Variants of a minibinder against THEM4

The target is acyl-coenzyme A thioesterase THEM4 from an Armatimonadota bacterium.

Target sequence: MRAEFTPSQLHVGYDGVVHGGIIAALIDDALANIWFVRGQEALTAKIEVRFREEVRPGERLLISAHPTGAKAGLMTGRAEVARADGSIVAEGSGFLTVKGLS

Starting binder: SEETVEFRFPYTVRARSKEELERKFEEVGREAAAEARRIAREQRLSPRMEAFLLRAANFFLKLAYIGARGLPKRDGYFYVRPTLAFRITI

Backbone model:
Amino acid sequence: MRAEFTPSQLHVGYDGVVHGGIIAALIDDALANIWFVRGQEALTAKIEVRFREEVRPGERLLISAHPTGAKAGLMTGRAEVARADGSIVAEGSGFLTVKGLS
Amino acid sequence: SEETVEFRFPYTVRARSKEELERKFEEVGREAAAEARRIAREQRLSPRMEAFLLRAANFFLKLAYIGARGLPKRDGYFYVRPTLAFRITI
């Protein structure tokens, strides 16, 4: 799963910096999308986000995520937010539970 | 085996209250969903990609709404003229 997104002035928190909450939402969404593309709807139980660099509006962000485990209705994954030059601006991991698991 | 779609949807919202702002963003959401379905038919996207495109459009519009309601009013109303733009690969 990969996506590209360019924040705008709508996403600024202060002093021209994209709000950390927006970056965390990108991580959370990416973790859920690992399972959505596999036909599973997942509910976030816990995410951890590490913010490495500030992001300014206009910067094109590359979001990627991959599973790290799936067992008994518990799913784990890792996600990253990077710039086009490869620098990592944030990374995260999470535990998600599957709704309607059979 | 990778499938990619690019989506661009310019829109304008003007509202006098946060309640009207929310309603208008819901209207934009329906319009963006209609455009996403049109693109899916036009480009013959797989059902999986179409579902993902609709989900992505909704998610990024919710982020835009959160940003917009945090802006101060100018001349008595909220005003934004953004472009919903993203590219996804699955």
């Amino acid at each position: 799963m990969r996506a590209e997104f360019t924040p705008s002035q709508l996403h600024v928190g202060y002093d021209g910096v994209v709000h950390g909450g927006i970056i965390a939402a990108l991580i959370d969404d990416a973790l859920a999308n690992i399972w959505f593309v596999r036909g599973q709807e997942a509910l976030t139980a816990k995410i951890e986000v590490r913010f490495r660099e500030e992001v300014r509006p206009g910067e094109r962000l590359l979001i990627s995520a991959h599973p790290t485990g799936a067992k008994a209705g518990l799913m784990t994954g890792r996600a990253e937010v990077a710039r086009a030059d490869g620098s990592i601006v944030a990374e995260g991991s999470g535990f998600l539970t599957v709704k309607g698991l059979s | 085996s990778e499938e990619t779609v690019e989506f661009r949807f310019p829109y304008t919202v003007r509202a006098r209250s946060k309640e009207e702002l929310e309603r208008k963003f819901e209207e934009v959401g329906r319009e963006a969903a209609a455009e996403a379905r049109r693109i899916a038919r036009e480009q013959r996207l797989s059902p999986r990609m179409e579902a993902f495109l609709l989900r992505a459009a909704n998610f990024f519009l919710k982020l835009a709404y959160i940003g917009a309601r945090g802006l101060p009013k100018r001349d008595g109303y909220f005003y934004v003229r953004p472009t919903l733009a993203f590219r996804i690969t699955i």

Every structure and every effect on binding here is computed, a judgment of a predicted interface rather than a measurement.

The first design makes the swap Phe59→Tyr on the binder's second helix, where the ring lies against target Ala25, Leu26 and Asp29. After this swap, the binder is predicted to lose affinity relative to its parent, the best design so far. No reliable pose emerges, but the added hydroxyl may be hard to bury there.

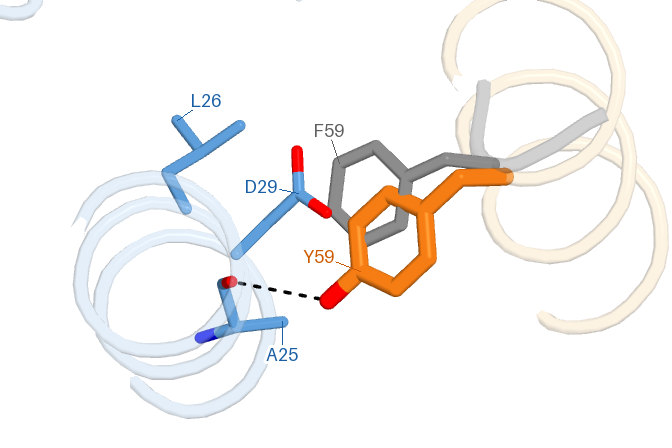
Phe59→Tyr, with the old side chain gray, the new one orange, and target Ala25, Leu26 and Asp29 blue. The close-ups each come from a single predicted structure, whose polar contacts are dashed; the text goes by what most predictions agree on, which may be fewer bonds.

Arg87→Pro alters the binder's third strand, where arginine meets target Glu4 through packing, a salt bridge and a backbone hydrogen bond. In this variant, predicted recognition of the target is poorer. The pose is uncertain, though proline lacks an amide hydrogen and plausibly disrupts the strand pairing.

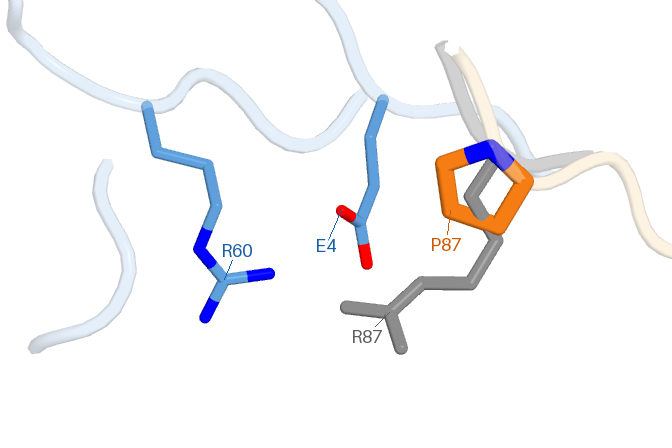
Arg87→Pro with target Glu4 and Arg60.

Arg55→Asn shortens a second-helix residue that hydrogen-bonds to target Asn33 and leans on Phe36. Under this swap, the modelled interface becomes weaker. The binder cannot be placed with confidence; asparagine is probably too short to serve both partners.

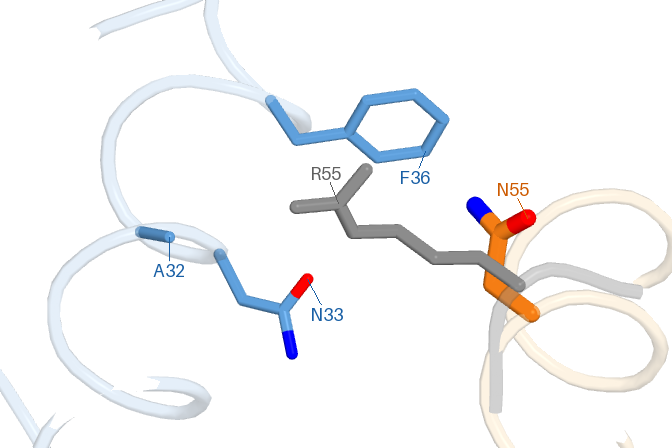
Arg55→Asn with target Ala32, Asn33 and Phe36.

Arg48→Trp, on the same helix, replaces a side chain that grazes target Val37. Introduced here, it is a predicted setback for binding. Without a dependable pose, crowding by the indole is only a guess.

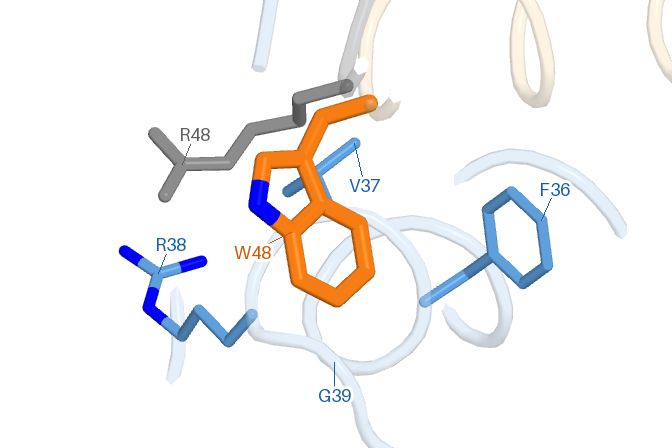
Arg48→Trp with target Phe36, Val37, Arg38 and Gly39.

Phe60→Ile + Leu71→Met changes a helix residue resting on target Phe5 and Leu26, and a loop residue brushing target Leu10. After these swaps, computed affinity falls. The geometry is unresolved, and although losing the ring could leave a gap, this design cannot separate the swaps.

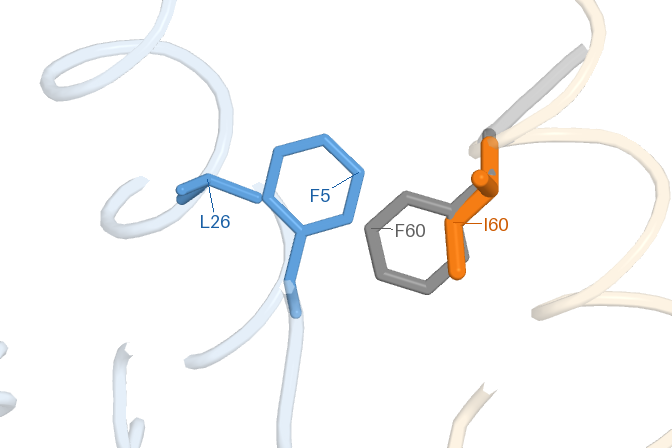
Phe60→Ile with target Phe5 and Leu26.

Arg48→Val + Ile88→Leu involves marginal contacts, the arginine's with target Val37 and the third-strand isoleucine's with target Arg2 and Ala3. In this variant, predicted recognition is greatly improved, and it becomes the parent. Val48 now sits against Val37, and Leu88 against Ala3. Closer nonpolar packing may explain the gain, but neither swap can take the credit alone.

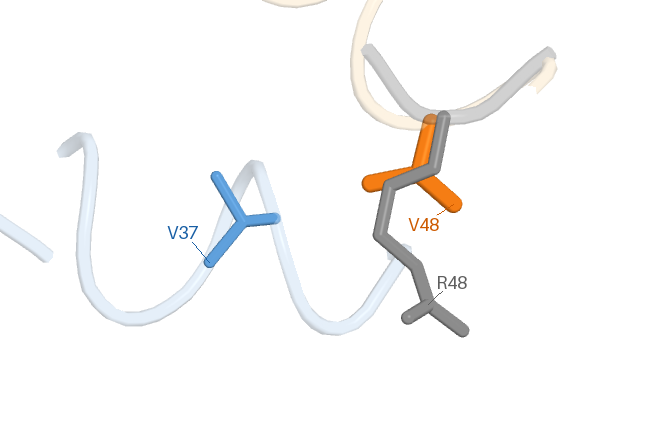
Arg48→Val with target Val37.

Phe52→Tyr adds a hydroxyl to a second-helix ring lying among target Met1, Asn33, Phe36 and Val37. Under this swap, the interface is predicted to become stronger, so it is carried forward. Tyr52 keeps Met1, Asn33 and Val37 but eases off Phe36. The partly polar surroundings may suit a hydroxyl, though no new hydrogen bond accounts for the gain.

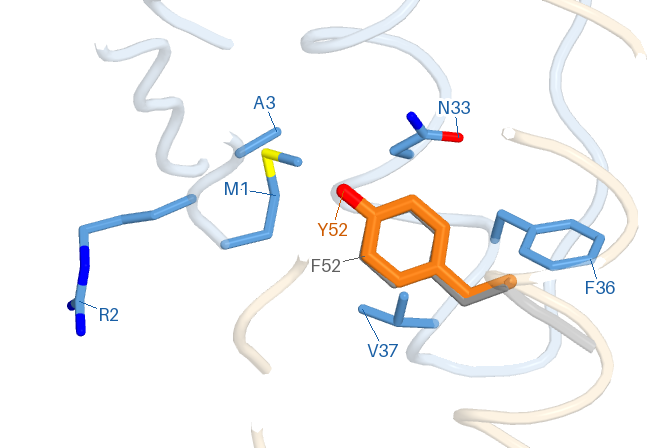
Phe52→Tyr with target Met1, Asn33, Phe36 and Val37.

Leu88→Glu puts a charge on the third strand, where leucine in this parent only skims target Arg2 and Ala3. The swap is a large predicted setback for binding. Glu88 lies against Ala3, while binder Tyr52 gains a hydrogen bond to target Asn33 and loses target Met1. Stripping water from a carboxylate beside a methyl group is the likely cost.

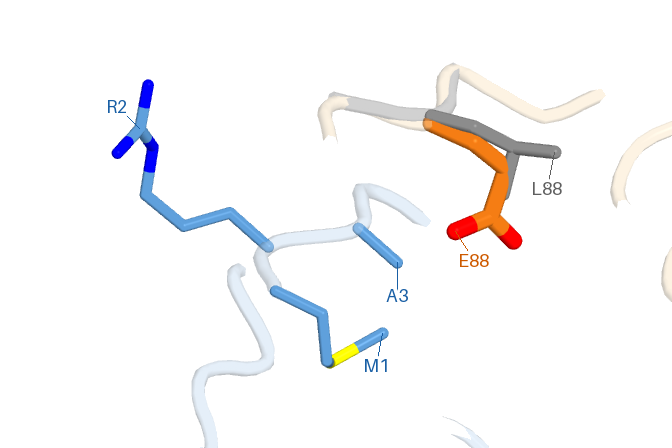
Leu88→Glu with target Met1, Arg2 and Ala3.

Ala51→Val + Tyr52→Leu changes helix neighbours, the alanine touching target Phe36 and the tyrosine target Met1, Asn33 and Val37. After both swaps, the binder shows a large loss in predicted affinity. Val51 still meets Phe36, and Leu52 reaches Asn33, Phe36 and Val37 but not Met1. The missing ring is a plausible cause, although β-branched valine also suits helices poorly.

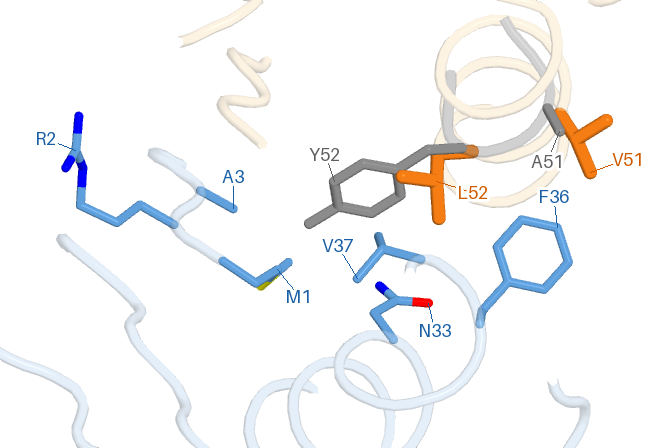
Ala51→Val + Tyr52→Leu with target Met1, Asn33, Phe36 and Val37.

Leu63→Met + Ala68→Lys lies farther along that helix, where leucine contacts target Ile22 and alanine just reaches target Leu10. In this variant, modelled recognition is much poorer. Met63 spreads over target Phe5, Ile22 and Leu26, Lys68 stays peripheral, and binder Ala64 settles against Leu10. These contacts do not explain the loss.

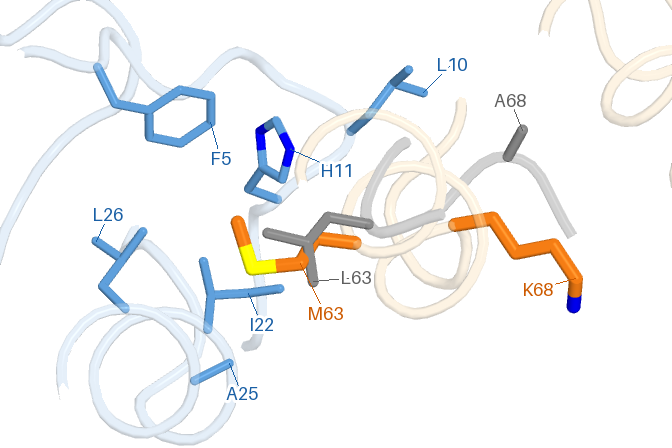
Leu63→Met + Ala68→Lys with target Phe5, Leu10, Ile22 and Leu26.

Ala64→Asp replaces a helix residue in faint contact with the target's loop residues Leu10 and His11. Under this swap, the computed interface becomes much stronger, giving a new parent. Asp64 presses against Leu10 and hydrogen-bonds to His11, and the salt bridge from binder Arg87 to target Glu4, present at the start, reappears. The carboxylate probably anchors the loop through a bond that alanine's methyl cannot offer.

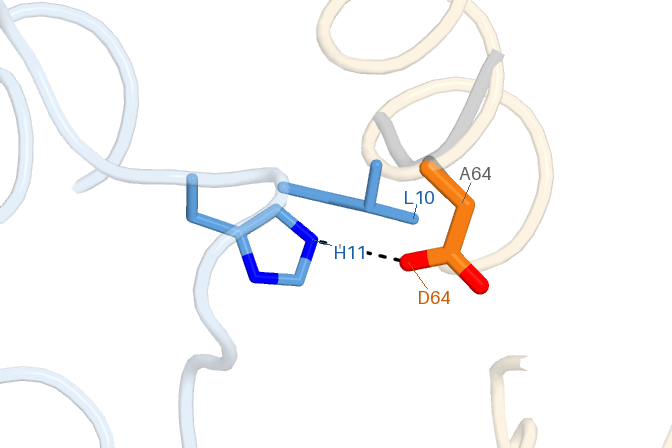
Ala64→Asp with target Leu10 and His11.

Phe60→Val + Leu88→Trp shrinks the residue covering target Phe5 and Leu26 and enlarges the one beside target Arg2 and Ala3. Together they are a major setback for predicted binding. Val60 retains only Phe5, and Trp88 lies on target Met1 and Ala3. Binder Tyr52 trades Met1 for target Phe36, and binder Val80 meets target Leu10. Uncovering Leu26, displacing Tyr52, or both could be responsible.

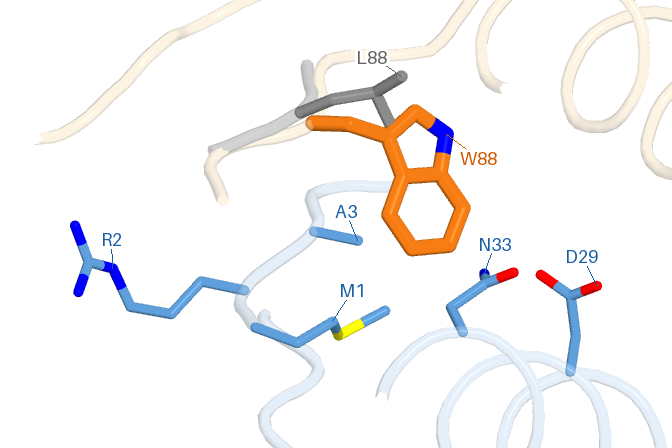
Leu88→Trp with target Met1, Arg2, Ala3, Asp29 and Asn33.

Arg87→Asn removes the charge from the strand residue paired with target Glu4. After this swap, expected affinity is about level with the parent's, and the parent stays. Asn87 keeps the packing and backbone bond and exchanges the salt bridge for a hydrogen bond, suggesting that the charge is dispensable.

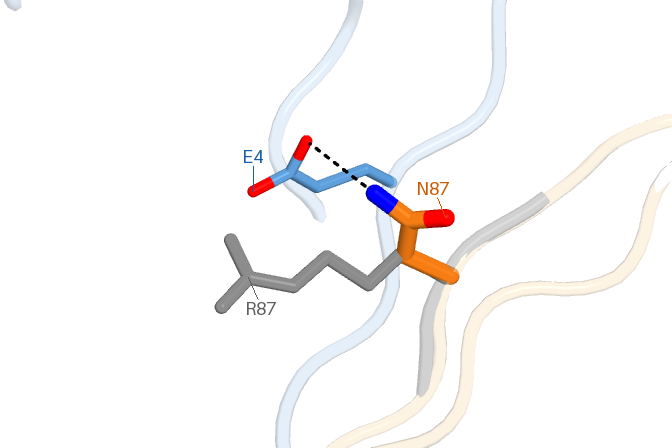
Arg87→Asn with target Glu4.

Arg87→Lys offers target Glu4 an amine in place of the guanidinium. In this variant, predicted recognition roughly equals the parent's, and arginine is retained. Lysine preserves the packing, salt bridge and backbone bond. Taken with asparagine and proline, this points to backbone pairing as what matters here.

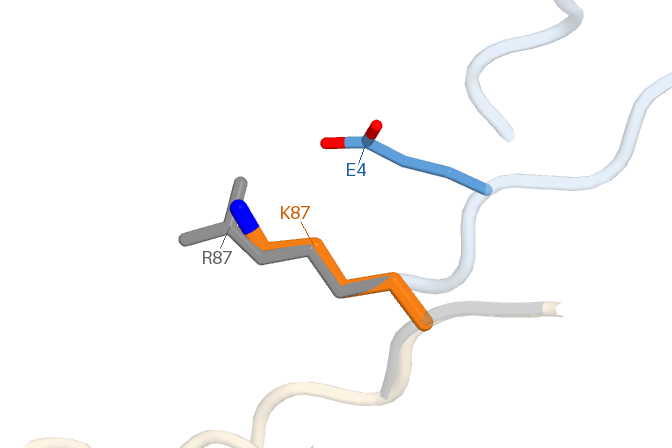
Arg87→Lys with target Glu4.

Ala51→Leu enlarges the helix side chain facing target Phe36. Under this swap, the modelled interface becomes neither stronger nor weaker, so the parent stands. Leu51 also rests on Phe36, and its extra carbons apparently find little more to bury.

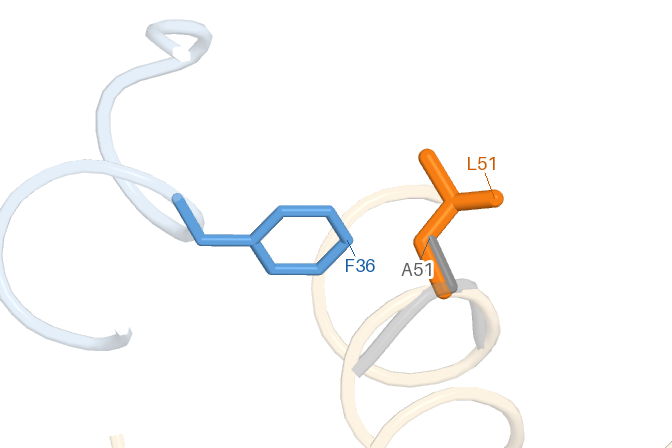
Ala51→Leu with target Phe36.

Ala51→Gly + Phe86→Leu removes the methyl against target Phe36 and a third-strand ring that grazes target Glu4. Introduced together, they are a predicted setback for binding. Gly51 scarcely reaches Phe36, and Leu86 brushes target Glu4 and Phe5. Binder Tyr52 gains a hydrogen bond to the backbone of target Arg2, and binder Leu88 closes on target Ala3. Glycine may loosen both packing and helix, but the strand swap could equally contribute.

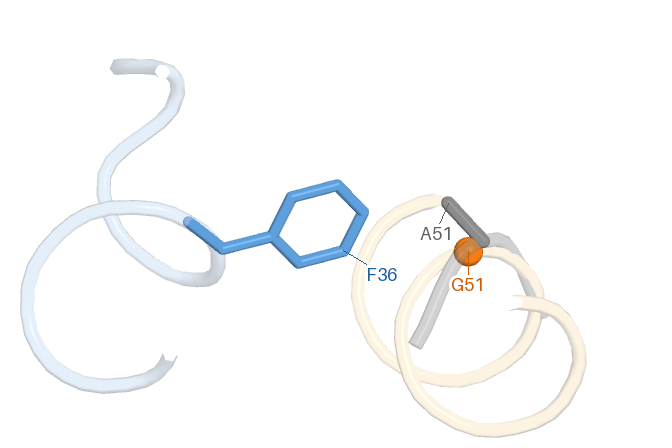
Ala51→Gly with target Phe36.

Leu71→Met now comes alone, at the loop position skimming target Leu10. After it, predicted affinity is on a par with the parent's, and the swap is not kept. Met71 remains marginal, while binder Val80 moves against Leu10. This hints that Phe60→Ile caused the loss in the earlier pairing, though the parent was different then.

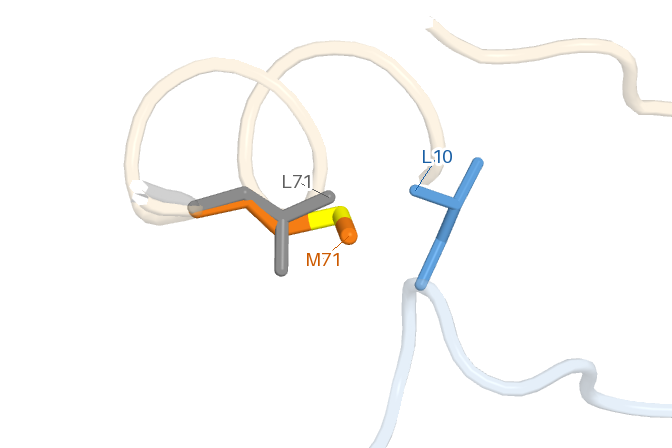
Leu71→Met with target Leu10.

Ala51→Asp places an acid where alanine meets target Phe36. In this variant, computed recognition is about equal to the parent's, and alanine stays. Asp51 still contacts Phe36, presumably with its charge left in solvent. Tolerance of both leucine and aspartate makes Tyr52→Leu the likelier culprit in its design, although valine at 51 is untested alone.

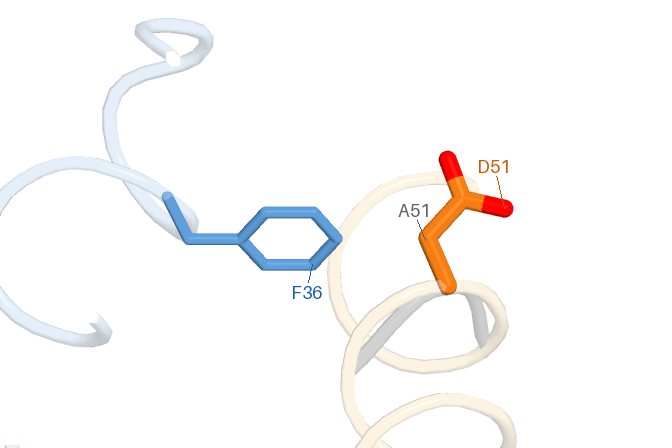
Ala51→Asp with target Phe36.

Phe86→Arg replaces the strand ring that lightly touches target Glu4. Under this swap, the interface is predicted to become much weaker. Arg86 hydrogen-bonds to the Glu4 backbone and lies on target Phe5, and binder Tyr52 and Leu88 pick up target Phe36 and Ala3, respectively. However, binder Phe59 loses target Leu26. Phe86 may support the binder's own shape, which would also fit the loss in the design containing Leu86.

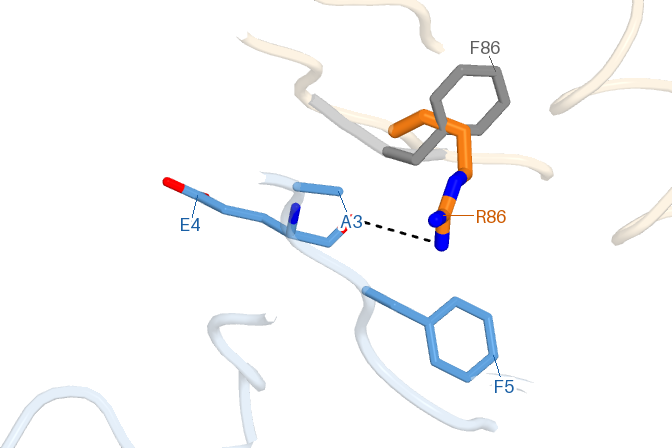
Phe86→Arg with target Ala3, Glu4 and Phe5.

The best design overall carries Arg48→Val + Phe52→Tyr + Ala64→Asp + Ile88→Leu. It is predicted to bind far better than the start, with a confidently modelled interface.

Final binder: SEETVEFRFPYTVRARSKEELERKFEEVGREAAAEARRIAREQRLSPVMEAYLLRAANFFLKLDYIGARGLPKRDGYFYVRPTLAFRLTI

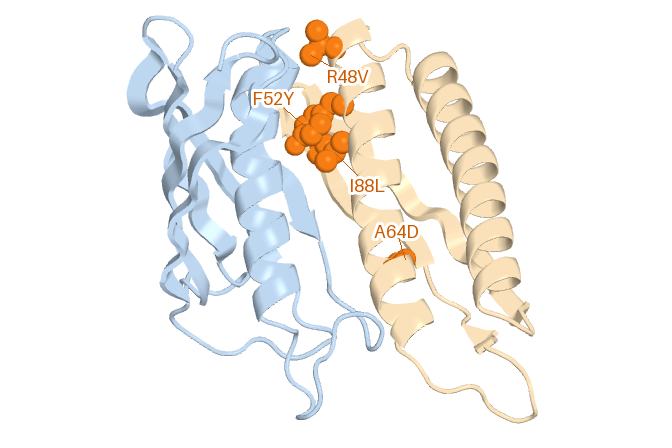
The final complex, with the target pale blue, the binder pale orange and side chains that differ from the start as orange spheres.

For this target, the predictions favor a largely hydrophobic helix face with well-placed polar groups. Binder Phe59, Phe60 and Leu63 cover the patch around target Phe5, Ile22, Ala25 and Leu26. A compact Val48, an aromatic Tyr52 and a long, hydrogen-bonding Arg55 engage the region of target Asn33, Phe36 and Val37, while Asp64 supplies a short polar partner for target His11. Position 51 is permissive, accepting alanine, leucine or aspartate.

They also favor a strand whose backbone pairs through binder positions 87 and 89 with target Glu4 and Arg2. Arginine, lysine or asparagine serves at 87, flanked by phenylalanine at 86 and leucine at 88. The predictions argue against proline at 87, arginine at 86, glutamate at 88, tryptophan at 48, asparagine at 55 and tyrosine at 59. Less firmly, because those swaps come in pairs, they discourage replacing the rings at 52 and 60 with smaller aliphatic side chains.